Side-chain swaps in a minibinder against an OsmC family protein

Target, a bacterial OsmC family protein: MSTSTTDLARLNGIDMTALRRTIDRITADPREGQTTWSIRSVWKGGTRSDHHVESVAIGGRNIDRRFTIPIDEPRELCGTDEFANPQEYLMAALNACMMVGYSAVAGLMGITLTRLEVTTRGDIDLRGFLGIAPSVSAGYDRLSQEVRIAGSGTEEEFRRLHDIVRATSPNFFNLTRAIPVNSHLTIG

Starting minibinder: SERERRAAELRAQLSVAADELFEARADYERAKARGPDSNPREFRRLRRRFHRARRRVGELLGQLANV

A model of the two together, with the target as the first chain:
């Protein structure tokens, strides 16, 4: 059984030649690495909302993407239980962002992954959200995370991979630093 | 700036190291597909070259992430 050069250049489901070419392109022209993301969300009554992906820009080019993300709450929180809730999406967005980092960076390191699982946990006391206990935080005081990984790397290489991902993952950054949110209200 | 110069130096080294890793991995995988026992000395040599190249790229990526 022979393996083509293209097959040998693919690791963890990622075309490594294409990835390296993209890195070179962005290195030569940083404008190629600029991305803009936008979501417009519409209330559908109760705890239901739909979230429409709007214009996405990558490398200065607008990309037409047409995804709608439905969100609700569990019945215990007055929802319909039809869709995942905001906390579940927040954790999924953190985990998924880090997993792209693990798979791509492992590929750049020549490591094949056979297992990658990320579990994030946190507690929220709803008294903070509901405003009925002023001393209770509205959100998490901390998040805990467990990463389970296996593959062709050594323990040292997997620890280095983990450090690189934590240093470069956008959503790890977004959840471990205070990010200014400029919120403006229009009534009517 | 010094940060920018260091990053550029690391990227240049990484480009060279990545080319070596790509070639070393391809050679190692082909030897593995043929069967390690068909030429055990060559197989071990190719494995060592691949692992050395992998370590080098990993070190450079780690340094670049912390510039």
């Amino acid at each position: 059984m022979s393996t083509s050069t293209t097959d040998l250049a693919r690791l963890n489901g990622i075309d490594m030649t294409a990835l390296r070419r993209t890195i070179d392109r962005i290195t030569a022209d940083p404008r190629e690495g600029q991305t803009t993301w936008s979501i417009r969300s519409v209330w559908k009554g109760g705890t239901r909302s739909d979230h429409h992906v709007e214009s996405v820009a990558i490398g200065g080019r607008n990309i037409d993407r047409r995804f709608t993300i439905p969100i609700d709450e569990p019945r215990e929180l007055c929802g319909t239980d039809e869709f995942a809730n905001p906390q579940e999406y927040l954790m999924a967005a953190l985990n998924a962002c880090m997993m792209v980092g693990y798979s791509a960076v492992a590929g750049l390191m020549g490591i094949t992954l056979t297992r990658l699982e990320v579990t994030t946990r946190g507690d929220i006391d709803l008294r903070g959200f509901l405003g009925i206990a002023p001393s209770v935080s509205a959100g998490y005081d901390r998040l805990s995370q467990e990463v389970r990984i296996a593959g062709s790397g050594t323990e040292e290489e997997f620890r280095r991979l983990h450090d690189i991902v934590r240093a470069t993952s956008p959503n790890f950054f977004n959840l471990t630093r205070a990010i200014p949110v400029n919120s403006h209200l229009t009534i009517g | 700036s010094e940060r920018e110069r260091r990053a550029a130096e690391l990227r240049a080294q990484l480009s060279v190291a990545a080319d070596e890793l790509f070639e070393a991995r391809a050679d190692y995988e082909r030897a593995k597909a043929r069967g390690p026992d068909s030429n055990p000395r060559e197989f071990r040599r190719l494995r060592r070259r691949f692992h050395r190249a992998r370590r080098r790229v990993g070190e450079l990526l780690g340094q670049l992430a912390n510039v």

All structures and binding effects described here were computed and would need testing by experiment.

Round 1. The predicted effect of R11Y/A18F, both in binder helix 1, was beneficial. R11 had packed on target T27; tyrosine kept that contact, reached I23 and hydrogen-bonded to D24. A18 had only grazed target R20, whereas phenylalanine packed on R20 and L108. The rings plausibly covered more nonpolar surface, though neither could be credited alone. This variant became the incumbent.

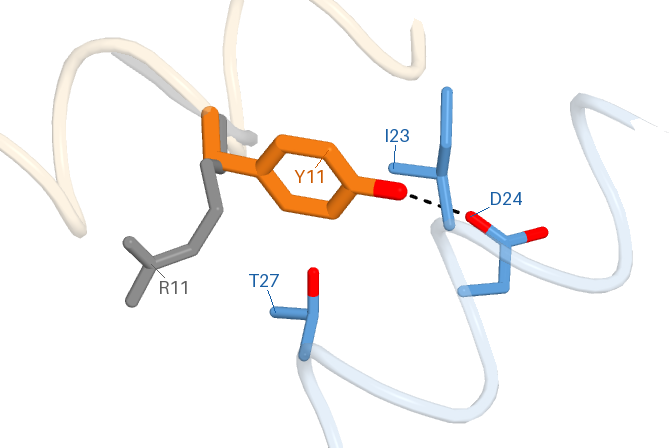
R11Y beside target I23, D24 and T27, with the old side chain gray, the new one orange and target residues blue. Here and below, any dashes link polar atoms that lie close in one sampled model; some don't hold up in repeat predictions, and the text doesn't count them.

Round 2. All told, the R25Y/L61I variant was predicted to bind far more weakly. In helix 1, R25 had hydrogen-bonded to the backbone of target L8 and packed on L11; in helix 2, L61 had lightly touched target V105, L108, M109 and I164. The variant could not be placed reliably, leaving each swap's share unclear, and both were dropped.

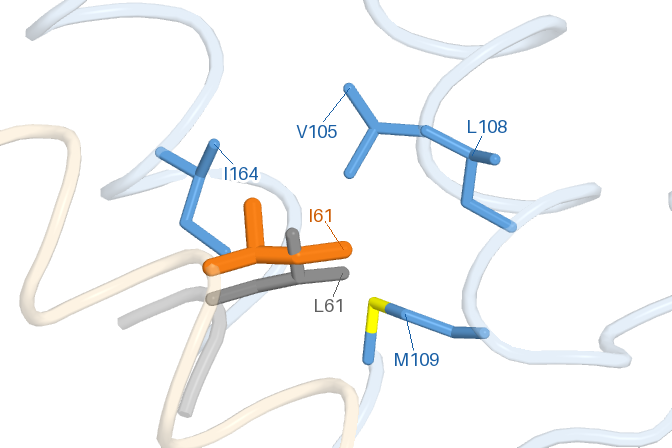
L61I with target V105, L108, M109 and I164.

Round 3. With S15R in helix 1, modelled binding improved. Serine had hydrogen-bonded to target R20, while arginine formed a salt bridge with D24 on the same target helix, probably helped by its reach and positive charge. The backbone of binder G58 also gained a hydrogen bond to target R160. S15R was carried forward.

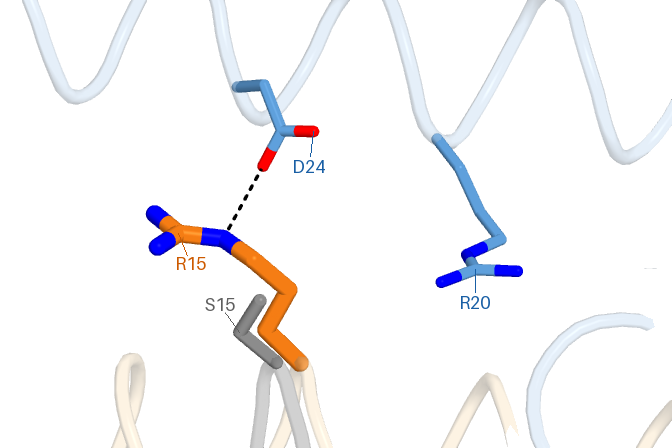
S15R with target R20 and D24.

Round 4. E23H, in helix 1, made predicted binding weaker. Neither side chain touched the target consistently, so direct contacts did not explain the result. Elsewhere, binder F22 gained packing on target A9 and the bond from binder G58 to target R160 disappeared. E23 was retained.

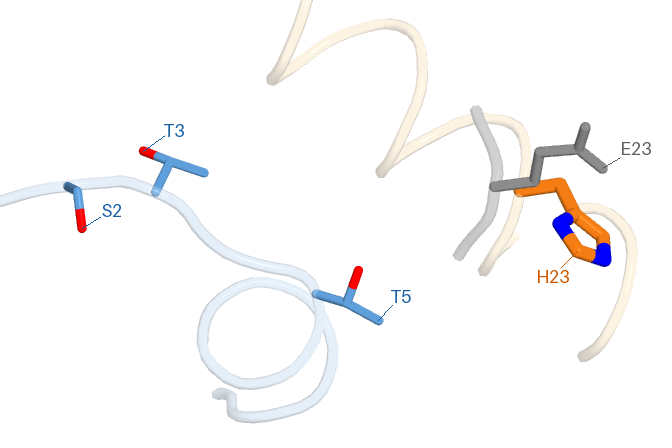
E23H with target S2, T3 and T5.

Round 5. According to the structural model, E59D in helix 2 left binding essentially unaffected. Glutamate had only brushed target R160, and the shorter aspartate formed a salt bridge with it. Such a pair may gain little when water competes for both charges. The incumbent stood.

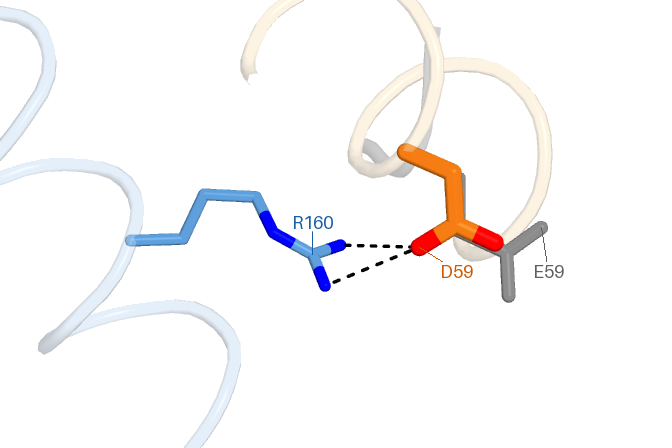
E59D with target R160.

Round 6. Edited by Y11I, the binder was expected to bind less strongly. Tyrosine had lain against target I23, D24 and T27 and hydrogen-bonded to D24; isoleucine reached only T27, like the original arginine. This suggested that the site rewarded a broad ring with a polar tip. Y11 stayed.

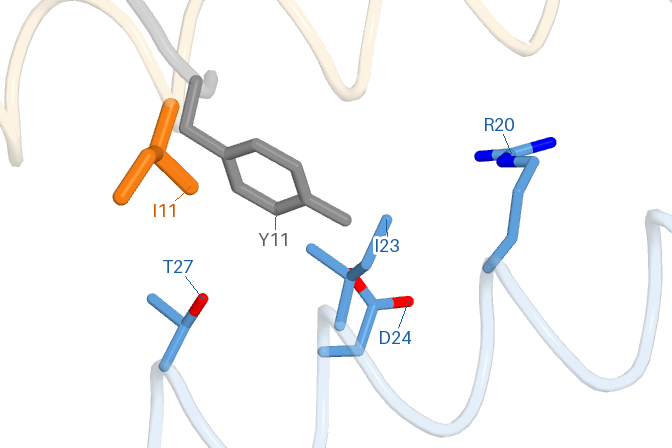
Y11I with target R20, I23, D24 and T27.

Round 7. The computed effect of L61I alone was strongly detrimental. Leucine's light contacts with target V105, L108, M109 and I164 gave way to packing on I164, and binder G58 lost its bond to target R160. Isoleucine branches next to the backbone and may have fitted this nonpolar patch poorly. The swap was rejected, and could by itself have accounted for round 2.

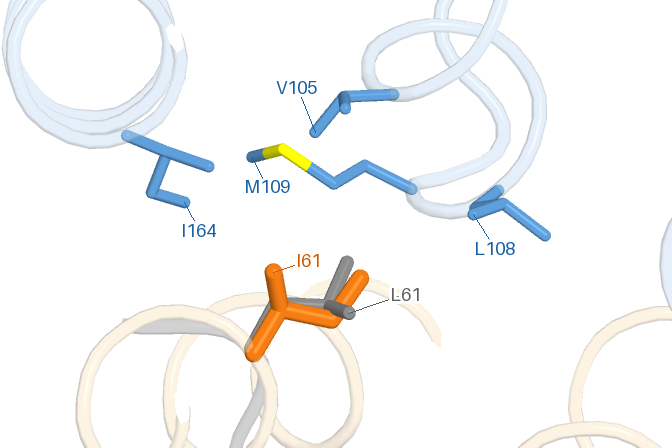
L61I with target V105, L108, M109 and I164.

Round 8. Overall, the R15T variant was predicted to bind more weakly. Arginine's salt bridge with target D24 was replaced by glancing contact with R20 and D24, and the bond from binder G58 to target R160 was lost. Like the earlier serine, threonine was short and uncharged, which probably explained its disadvantage. R15 was kept.

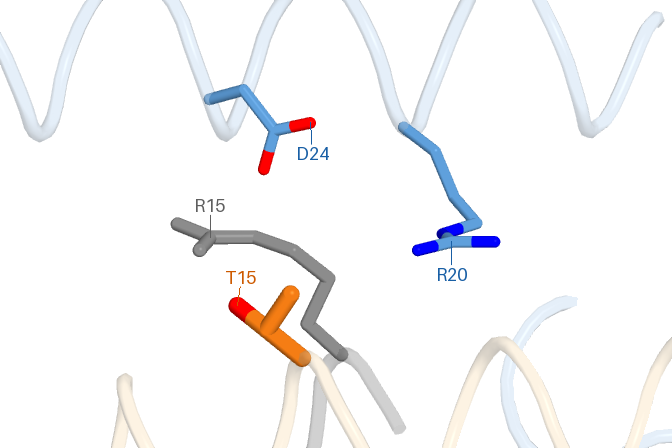
R15T with target R20 and D24.

Round 9. With F22W/R54P, modelled binding was severely compromised. F22 in helix 1 had packed on target M16 and R20. R54 in helix 2 had hydrogen-bonded to the backbone of target S152 and lain against E157, forming a salt bridge. No dependable bound arrangement emerged. Proline can disrupt a helix and tryptophan might have crowded the site, but their effects were inseparable. Neither was adopted.

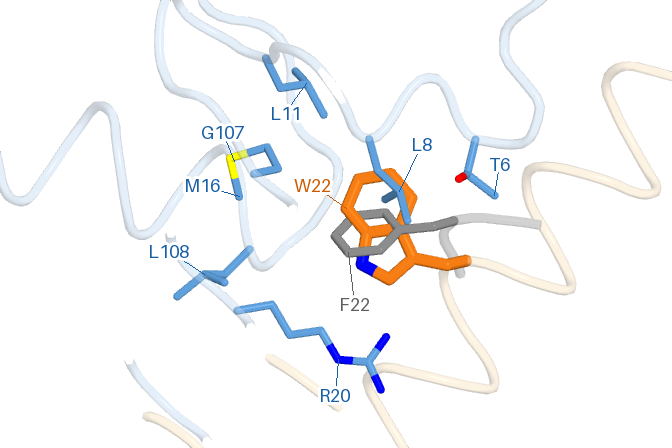
F22W with nearby target residues, including M16, R20 and L108.

Round 10. F22L made predicted binding much weaker. Leucine packed on target A9 in place of M16 and R20. Binder D19 also lost its salt bridge with target R20, and binder G58 its bond to target R160. Phenylalanine's flat ring may have held the R20 region in a way that leucine could not. F22 remained.

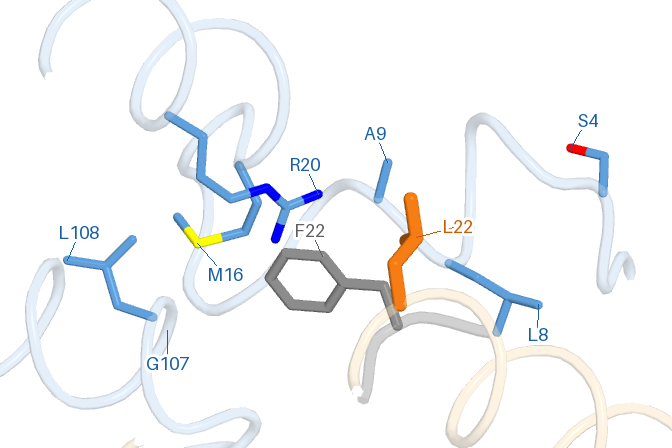
F22L with nearby target residues, including A9, M16 and R20.

Round 11. In the model, R54Q decreased binding. Glutamine hydrogen-bonded to the backbone of target M109 and G110 but gave up arginine's contacts with S152 and E157, and the bond from binder G58 to target R160 vanished. A neutral amide apparently could not replace a long cation beside this acidic residue. The incumbent was unchanged.

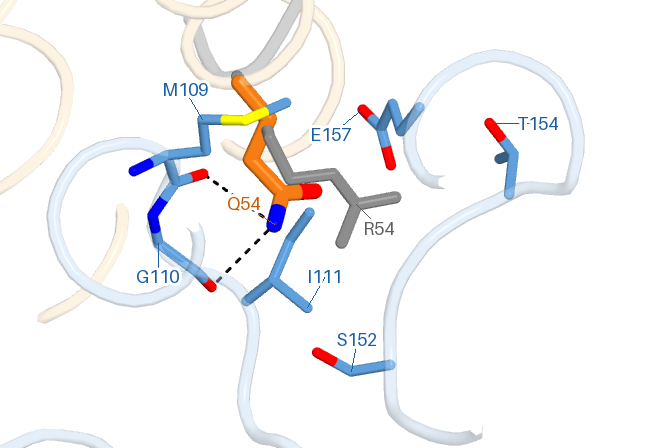
R54Q with nearby target residues, including M109, G110, S152 and E157.

Round 12. Carrying R25G, the binder was expected to bind far less strongly. Arginine had packed on L11 in a target loop, whereas glycine scarcely reached L8. Binder L21 lost its packing on target M109, and binder G58 its bond to target R160. Removing the side chain probably both uncovered the loop and loosened helix 1. R25 was retained.

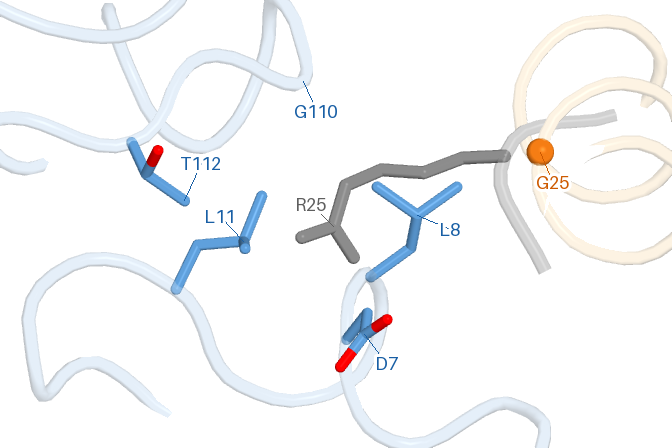
R25G with nearby target residues, including L8 and L11.

Round 13. The predicted effect of F18W was favorable. Tryptophan preserved the packing on target R20 and L108, extended it to I23 and hydrogen-bonded to the L108 backbone. Its larger ring and indole NH plausibly suited a nonpolar site with a free carbonyl. Binder L21 and R54 gained packing on target G110, although R54 no longer packed on target E157, nor binder A65 on target I164. This variant became the incumbent.

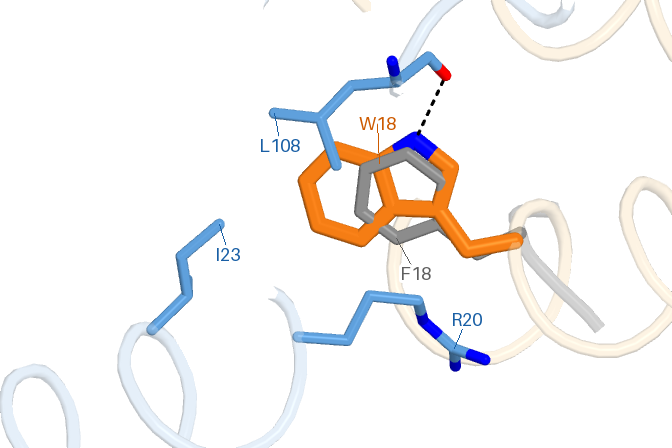
F18W with target R20, I23 and L108.

Round 14. On balance, the L21F variant, altered in helix 1, was predicted to bind far more weakly. Leucine had packed on target M109 and G110; phenylalanine contacted L11 and G110. Binder V57 picked up target M109, but binder W18 lost target I23 and binder R54 lost its hydrogen bond to target S152. The bulkier ring may have displaced the neighboring contacts. L21 stayed.

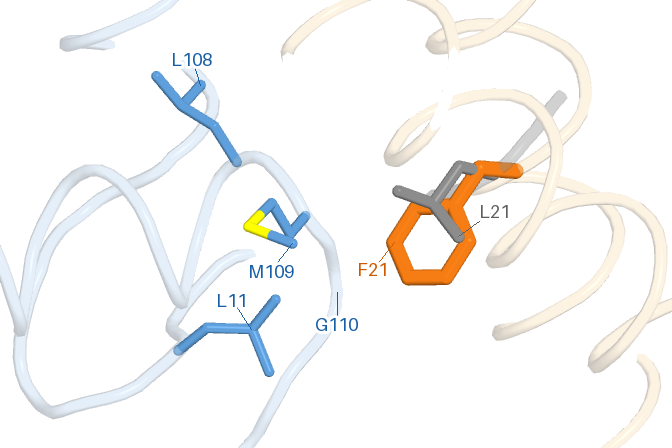
L21F with target L11, L108, M109 and G110.

Round 15. With E29D in helix 1, computed binding declined. Glutamate had packed on target L8, while aspartate made no lasting contact. Because the charge was unchanged, the missing methylene, and with it the reach to L8, was the likely cause. E29 was kept.

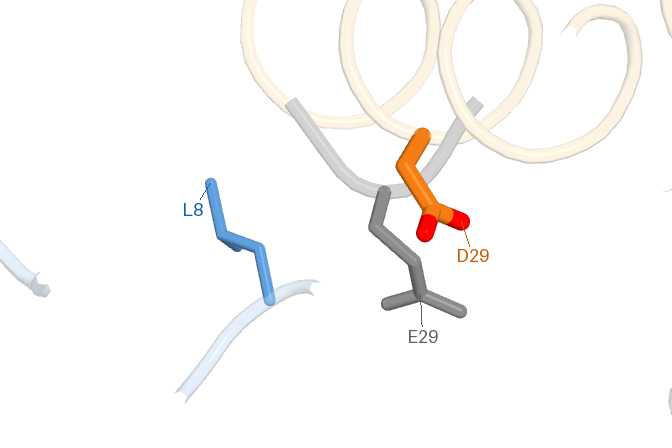
E29D with target L8.

Round 16. D19E, in helix 1, made predicted binding about the same. Aspartate had formed a salt bridge with target R20, which glutamate only skimmed. As in round 5, changing a salt bridge did not necessarily change the outcome. The incumbent stood.

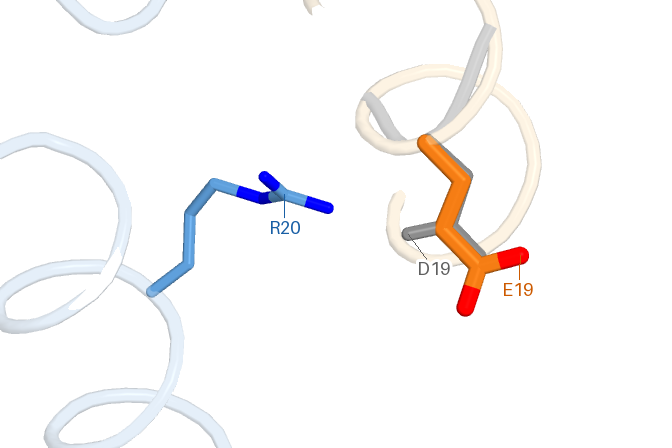
D19E with target R20.

The best design came from round 13 and carried R11Y/S15R/A18W. It had a confidently modelled interface and was predicted to bind far better than the starting binder.

Final minibinder: SERERRAAELYAQLRVAWDELFEARADYERAKARGPDSNPREFRRLRRRFHRARRRVGELLGQLANV

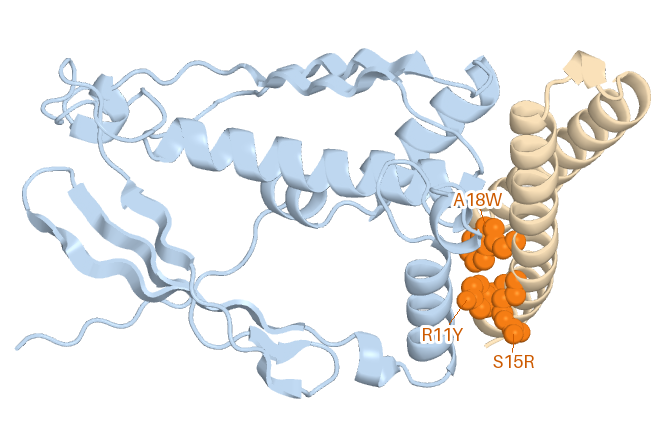
The final complex, with the target pale blue, the binder pale orange and side chains that differ from the start as orange spheres.

The predictions favored aromatic side chains along binder helix 1: tyrosine at 11 against target I23, D24 and T27, tryptophan at 18 between target R20, I23 and L108, and phenylalanine at 22 on target M16 and R20. Arginine was preferred at binder 15, near target D24, although the final model showed only a backbone hydrogen bond to target R20 there. It was also preferred at binder 25, against target L8 and L11, and at 54, against target G110, S152 and E157. Leucine suited binder 21 and 61, both on target M109, and glutamate at 29 supplied the reach to target L8.

The predictions disfavored shortening the side chains at binder 11, 15, 22, 25, 29 and 54, as well as phenylalanine at 21, isoleucine at 61 and, for unclear reasons, histidine at 23. Either acidic residue was tolerated at binder 19 and 59, where fit appeared to matter less than at the packed positions.